A tryptophan, the only one in the target, sits between valines in a loop at the binding site, beside a helix that mixes hydrophobic and acidic side chains. The target is a bacterial two-component transcriptional regulator of the LuxR family, and the binder is a helical minibinder of 66 residues. All structures and binding effects here are computed, not measured.

Target sequence: MEVQADMKRIRVLLLDDHILFREGLSRLLQSEPDFEIVGVCGTSAEAIEILSRGPVDVVLLDFDLGEDHGSQLISAARGGGYSGKILMVTAGMSAAESSIALKLGASGIFLKHSPPDALVNAIRLVVSGVVWVDERVIQLIADAVNQPEDQEGHKRLTEREEQVLQAVFEGLTNKETAARLGVTEGAVKATLQHLFQKTGVRTRSQLVRVAIEGSRRTGRRF

Starting binder: SFPNEAFVFLIRGEITYEELERYYEASYREYEEMKARGEDVREMEELLRAVKKLLKGLKKKLERAQ

This is the structural model for those sequences.
């Protein structure tokens, strides 16, 4: 190609539905000589399409997407064959959400209120193969592990409820869950409503958080 | 930083509690050496505190699971 320091660039896909943040971050990354923004999008579907068209070294993934579950995007990208890095960039994640994202293959978690130059450094570290998590996220998880047993009388789950909860944790759809368990989609939906009622949550992402907390309390899932 | 990596490896089940504990102790010795040299250790100190708190909580959970 050319001798003039045409360096290998880090190919970045930016997925965030907050327009001003996307524009600011794009400007920041374009000012660095070692970054190339290969895509900027606001939805998971757009991100998956861009990932299918060419190589991407790192996805900057806003966990707070409008569809409420950035974890499903991690699973979808990995299931579609994306082997690059995924760095969560978020205003905040619970201990359970953070643990789930890391287990699903996120390469790190960056908090949006951190200085902009810290993000540039985090991206370089992640691309180099370092798994990077903000120490405040580690502290949040440590605090959750050290909480006393929940005295609110956490409800025992039935075997079907456990199986459905596990399938949700793995990112399966209701149809896929029904097929795995040998039941109807209607039965899976009913089981999910029971899980929402027992756990006091209202979304699938919140439900996955409870699964992580329940597993920690029994000590069975390290 | 490397304590950061070990934490994630534990979360993923790629290393054990005992492996994280040894990693923590090695990192703590490095922190002490950096501090003795007058290096800025504020971020390392906060990270080590978080990891130690995690190790304490996990040990307690492991003891209850037996």
């Amino acid at each position: 190609m050319e001798v003039q320091a045409d360096m290998k660039r880090i190919r970045v896909l930016l997925l965030d539905d907050h327009i001003l943040f996307r524009e600011g971050l794009s400007r920041l990354l374009q000012s660095e000589p070692d970054f190339e923004i290969v895509g900027v999008c606001g939805t998971s579907a757009e991100a998956i399409e861009i990932l299918s068209r060419g190589p991407v070294d790192v996805v900057l993934l806003d966990f707070d997407l409008g569809e409420d579950h950035g974890s499903q995007l991690i699973s979808a990208a990995r299931g579609g064959g994306y082997s690059g890095k995924i760095l969560m960039v978020t205003a905040g994640m619970s201990a359970a959400e953070s643990s789930i994202a890391l287990k699903l293959g996120a390469s790190g978690i960056f908090l949006k209120h951190s200085p902009p130059d810290a993000l540039v450094n985090a991206i370089r570290l992640v691309v180099s193969g370092v798994v990077w998590v903000d120490e405040r996220v580690i502290q949040l998880i440590a605090d959750a592990v050290n909480q006393p047993e929940d005295q609110e009388g956490h409800k025992r789950l039935t075997e079907r409820e456990e199986q459905v909860l596990q399938a949700v944790f793995e990112g399966l759809t209701n149809k896929e869950t029904a097929a795995r368990l040998g039941v109807t989609e209607g039965a899976v939906k009913a089981t999910l409503q029971h899980l929402f009622q027992k756990t006091g949550v209202r979304t699938r992402s919140q439900l996955v958080r409870v699964a992580i907390e329940g597993s920690r309390r029994t000590g069975r899932r390290f | 930083s490397f304590p950061n990596e070990a934490f994630v490896f534990l979360i993923r089940g790629e290393i054990t509690y005992e492996e994280l504990e040894r990693y923590y102790e090695a990192s703590y010795r490095e922190y002490e050496e950096m501090k003795a040299r007058g290096e800025d250790v504020r971020e390392m100190e906060e990270l080590l505190r978080a990891v130690k708190k995690l190790l304490k909580g996990l040990k307690k959970k492991l003891e209850r699971a037996q």

Each round alters the incumbent, the best design so far, and is compared with it.

## Round 1: E46R

E46R, in binder helix 3, is predicted to improve binding. The glutamate only grazes the target's E135, whereas arginine lies against it and forms a salt bridge. Replacing like charges with opposite ones probably explains the gain, and R46 carries forward.

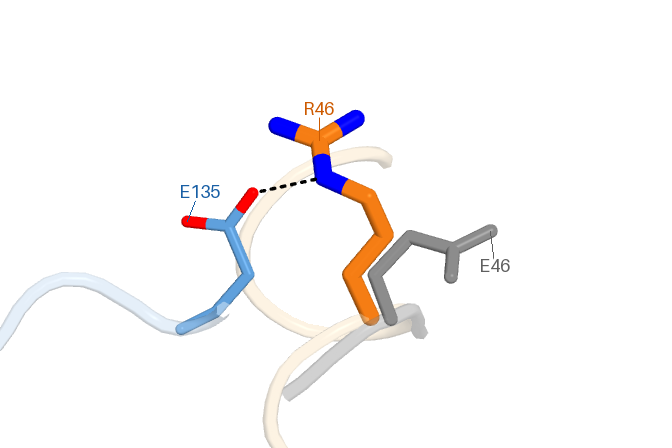
E46R beside target E135, with the old side chain gray, the new one orange and the target residue blue. Throughout, dashed lines are the polar contacts of just the one model drawn; the discussion ignores those that don't recur across predictions.

## Round 2: F2R and G57A

With F2R in a loop and G57A in helix 3, the design scores above the incumbent and replaces it. Neither residue at position 2 holds a steady target contact. Alanine rests on target V145, where glycine merely brushed V145 and N146, and may also stabilize the helix.

Binder I11, A50 and V51 gain contacts with target I141, E135 and I138, respectively. Binder N4 loses its packing on W132 and V133, and K53 its backbone hydrogen bond to N146. Neither change can take sole credit.

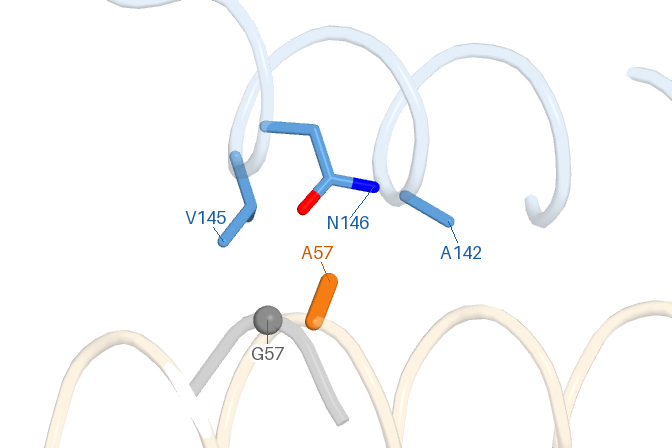
G57A with target A142, V145 and N146.

## Round 3: E5W and A57N

E5W in helix 1, together with A57N, is predicted to be strongly deleterious. In the incumbent these positions meet target V131 and V145, but the variant cannot be placed reliably. Either larger side chain may fit poorly.

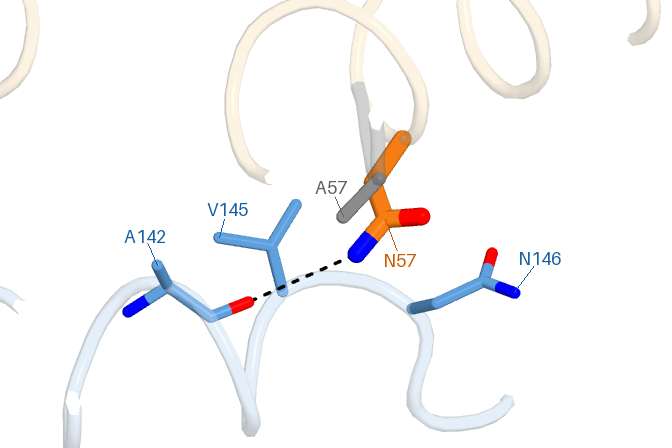
A57N near target A142, V145 and N146.

## Round 4: F7L

F7L, in helix 1, scores far below the incumbent. The phenylalanine lies on target I138 and I141, and with leucine no dependable complex emerges. Since both are hydrophobic, the ring's reach and flat shape probably matter.

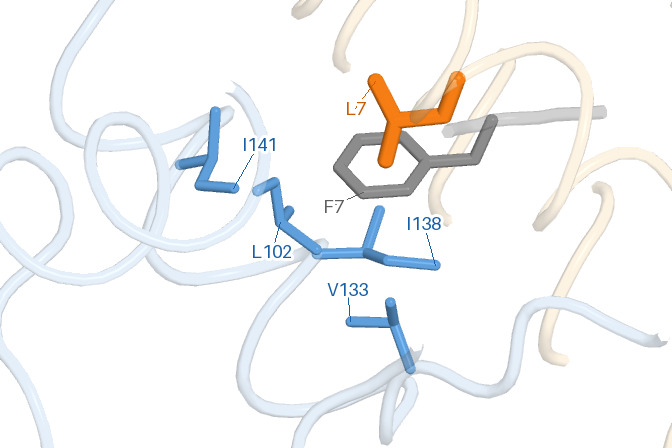
F7L among target L102, V133, I138 and I141.

## Round 5: E5A and A57G

The modelled interface deteriorates with E5A and A57G. The shortened residues scarcely reach their former target partners, V131 and V145. Binder K53 recovers its hydrogen bond to N146 and L54 gains contact with V145, but I11 loses I141 and A50 loses E135. This partly reverses round 2, suggesting a role for the A57 methyl group, though E5A may contribute.

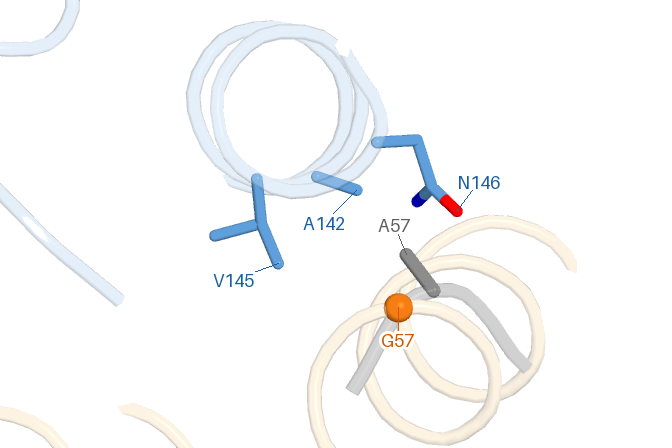
A57G beside target A142, V145 and N146.

## Round 6: N4Y and K53R

N4Y in helix 1 and K53R in helix 3 are predicted to impair binding severely. Tyrosine covers target V130, V131 and W132 but gives up asparagine's hydrogen bond to the V133 backbone. Arginine keeps the contact with target A142 and the salt bridge to D143 while adding Q139, and binder E5 gains V130. These mostly added contacts do not readily explain so large a drop.

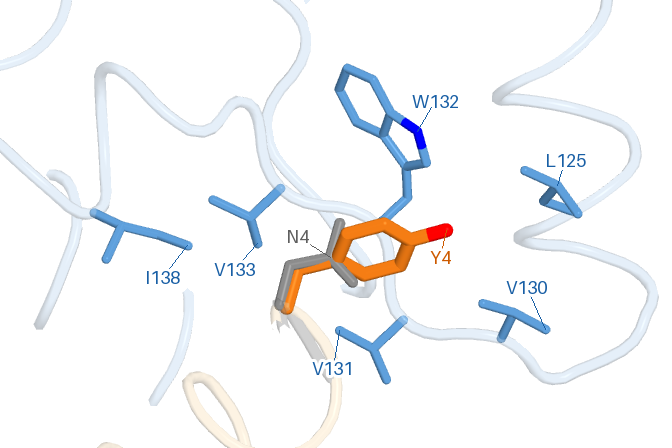
N4Y with target residues including V130, V131, W132 and V133.

## Round 7: I11L and L58F

Pairing I11L in helix 1 with L58F in helix 3 scores far below the incumbent. I11 ordinarily touches target S99, K103 and I141, and L58 touches V145, but the variant's placement is uncertain. Altered branching or aromatic bulk could be responsible.

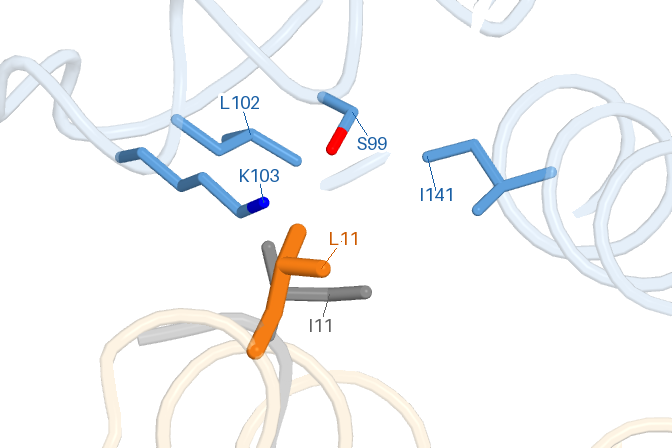
I11L among target S99, L102, K103 and I141.

## Round 8: A50I

A50I, in helix 3, is predicted to be highly deleterious. Alanine sits against target E135 and I138, and isoleucine yields no trustworthy bound arrangement. The helices probably approach too closely here for a branched side chain.

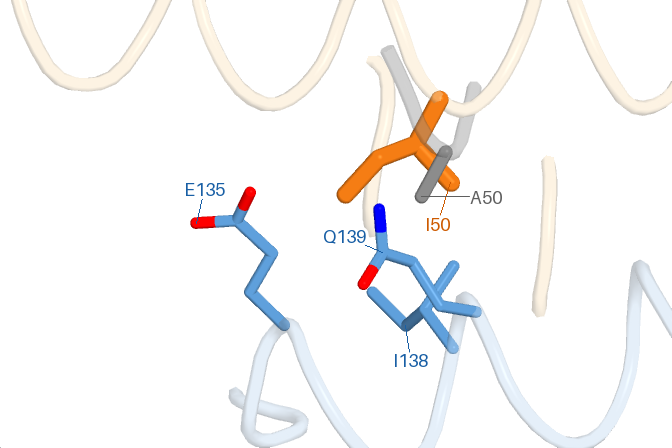
A50I facing target E135, I138 and Q139.

## Round 9: R12E

With R12E in helix 1, the modelled interface deteriorates sharply. Arginine donates hydrogen bonds to the target backbone at L102 and A106. Glutamate's carboxylate cannot do this and would repel carbonyl oxygens, a likely reason the variant has no clear binding mode.

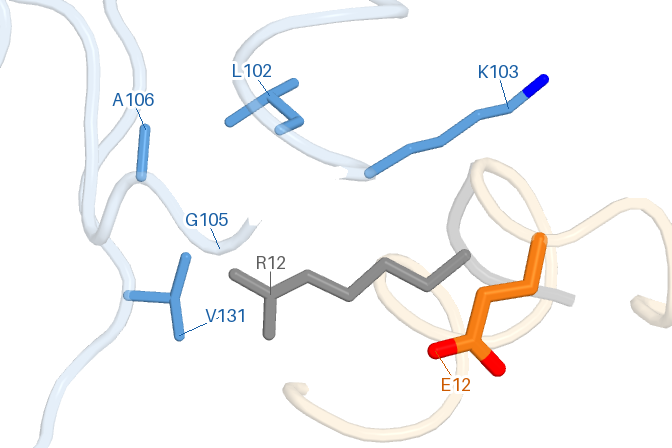
R12E overlaid on the incumbent's pose, near target L102, K103, G105 and A106.

## Round 10: K53M and A57L

K53M with A57L is predicted to impair binding greatly. No reliable complex results. Methionine lacks the charge that pairs K53 with target D143, and leucine may crowd V145, but the two effects cannot be separated.

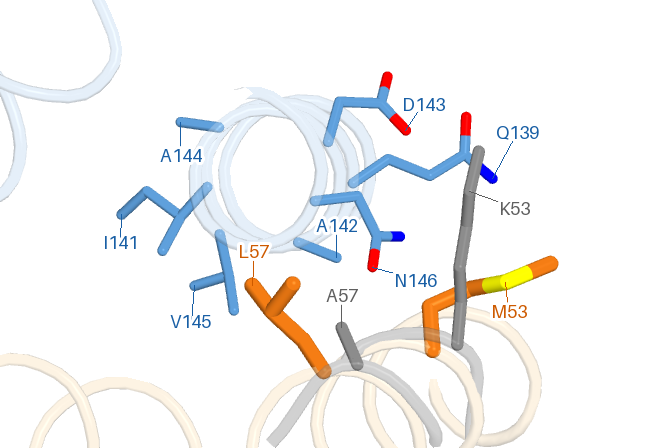
K53M and A57L overlaid on the incumbent's pose, near target A142, D143 and V145.

## Round 11: E5Q and A57S

The combination of E5Q and A57S is predicted to be roughly neutral, so the incumbent stays. Glutamine preserves the contact with target V131. Serine keeps V145 and adds hydrogen bonds with the A142 backbone and N146, without evident net benefit. A small polar residue seems tolerable here.

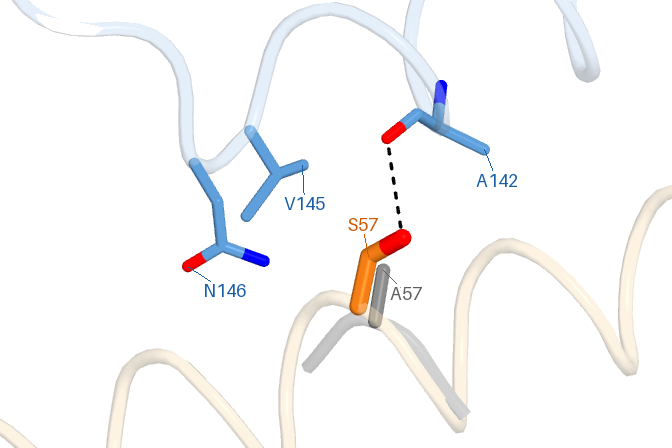
A57S alongside target A142, V145 and N146.

## Round 12: N4V and A50V

The variant carrying N4V and A50V scores far below the incumbent. Its position on the target is unresolved. Valine cannot reproduce N4's side-chain hydrogen bonding to target V133, and at position 50 it may crowd E135 and I138, as suspected for isoleucine.

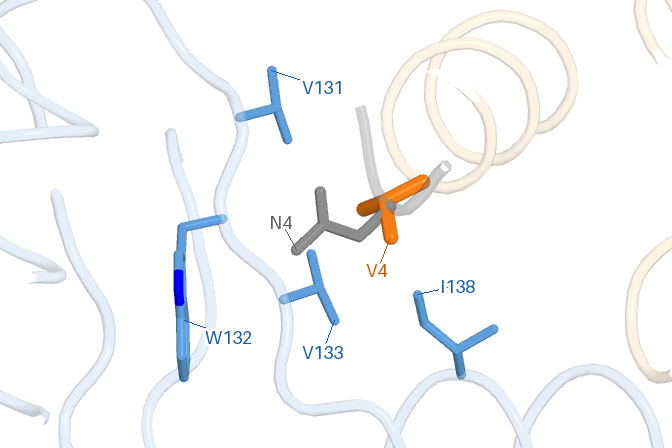
N4V near target V131, W132, V133 and I138.

## Round 13: F7L and I11A

F7L and I11A together are predicted to be severely deleterious. Both shrink side chains that meet target I141, and no convincing complex remains. F7L alone is already very costly, so the effect of I11A is unknown.

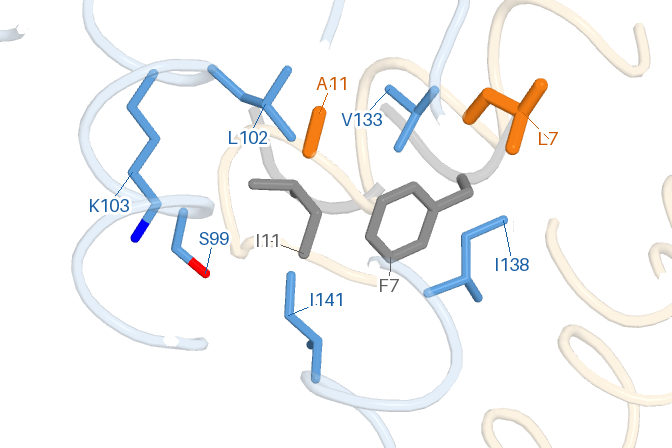
F7L and I11A overlaid on the incumbent's pose, near target S99, K103, I138 and I141.

## Round 14: V51L and A57F

The modelled interface deteriorates greatly with V51L and A57F, both in helix 3. The original residues nestle against target I138 and V145, while the enlarged pair finds no credible fit. Overfilling at either position is plausible.

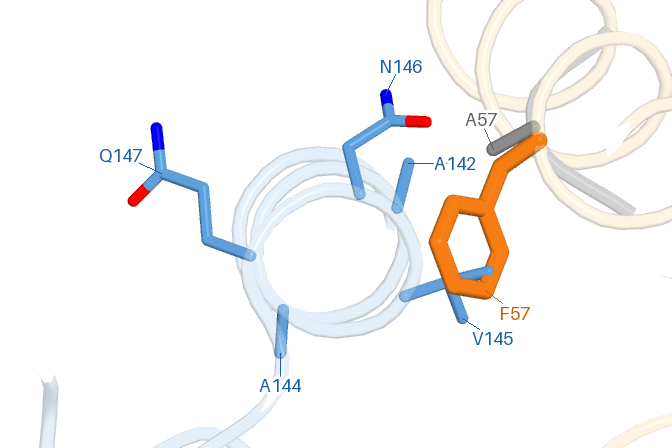
A57F overlaid on the incumbent's pose, near target A142, V145 and N146.

## Round 15: N4Q and F9M

N4Q and F9M, both in helix 1, are predicted to be beneficial and are kept. Glutamine leans on target V133 in place of asparagine's hydrogen bond, and binder F7 also gains V133. Position 9 has no persistent target contact before or after. Closer packing around V133 may explain the gain, though neither change is tested alone.

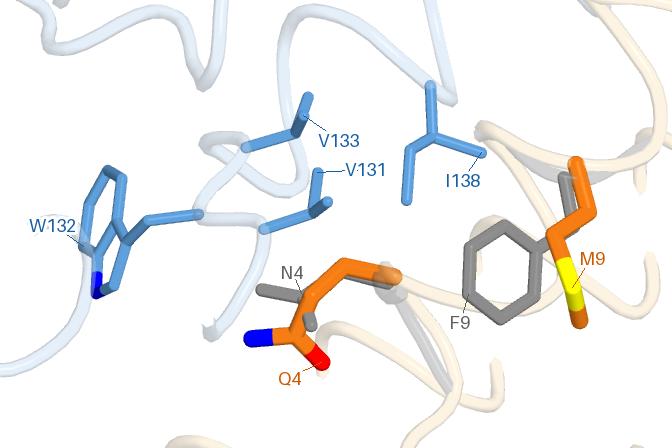
N4Q and F9M with target V131, W132, V133 and I138.

## The resulting design

The round 15 design is the best overall. It carries F2R, N4Q, F9M, E46R and G57A, scores far above the start, and has a confidently predicted interface in which binder R2 now touches target V130.

Final binder: SRPQEAFVMLIRGEITYEELERYYEASYREYEEMKARGEDVREMERLLRAVKKLLKALKKKLERAQ

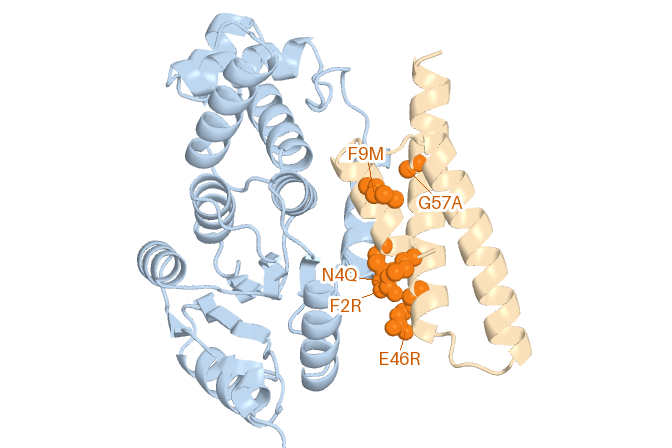
The final complex, with the target pale blue, the binder pale orange and side chains that differ from the start as orange spheres.

## What this target wants

On binder helix 1, the predictions favor an aromatic F7 against target L102, V133, I138 and I141, supported by aliphatic V8 and I11. They also favor R12 as a hydrogen bond donor to the target backbone. Position 4 fares best with an amide side chain, and the best design does without packing on target W132.

On helix 3, they favor positive R46 and K53 opposite target E135 and D143, with alanine at 50 and alanine or serine at 57. Binder V51, L54 and L58 continue the hydrophobic face along target I138, A142 and V145.

The clearest changes to avoid are leucine at 7, glutamate at 12 and isoleucine at 50. Every tested residue larger than serine at 57 also accompanies a large predicted loss, though always alongside another change.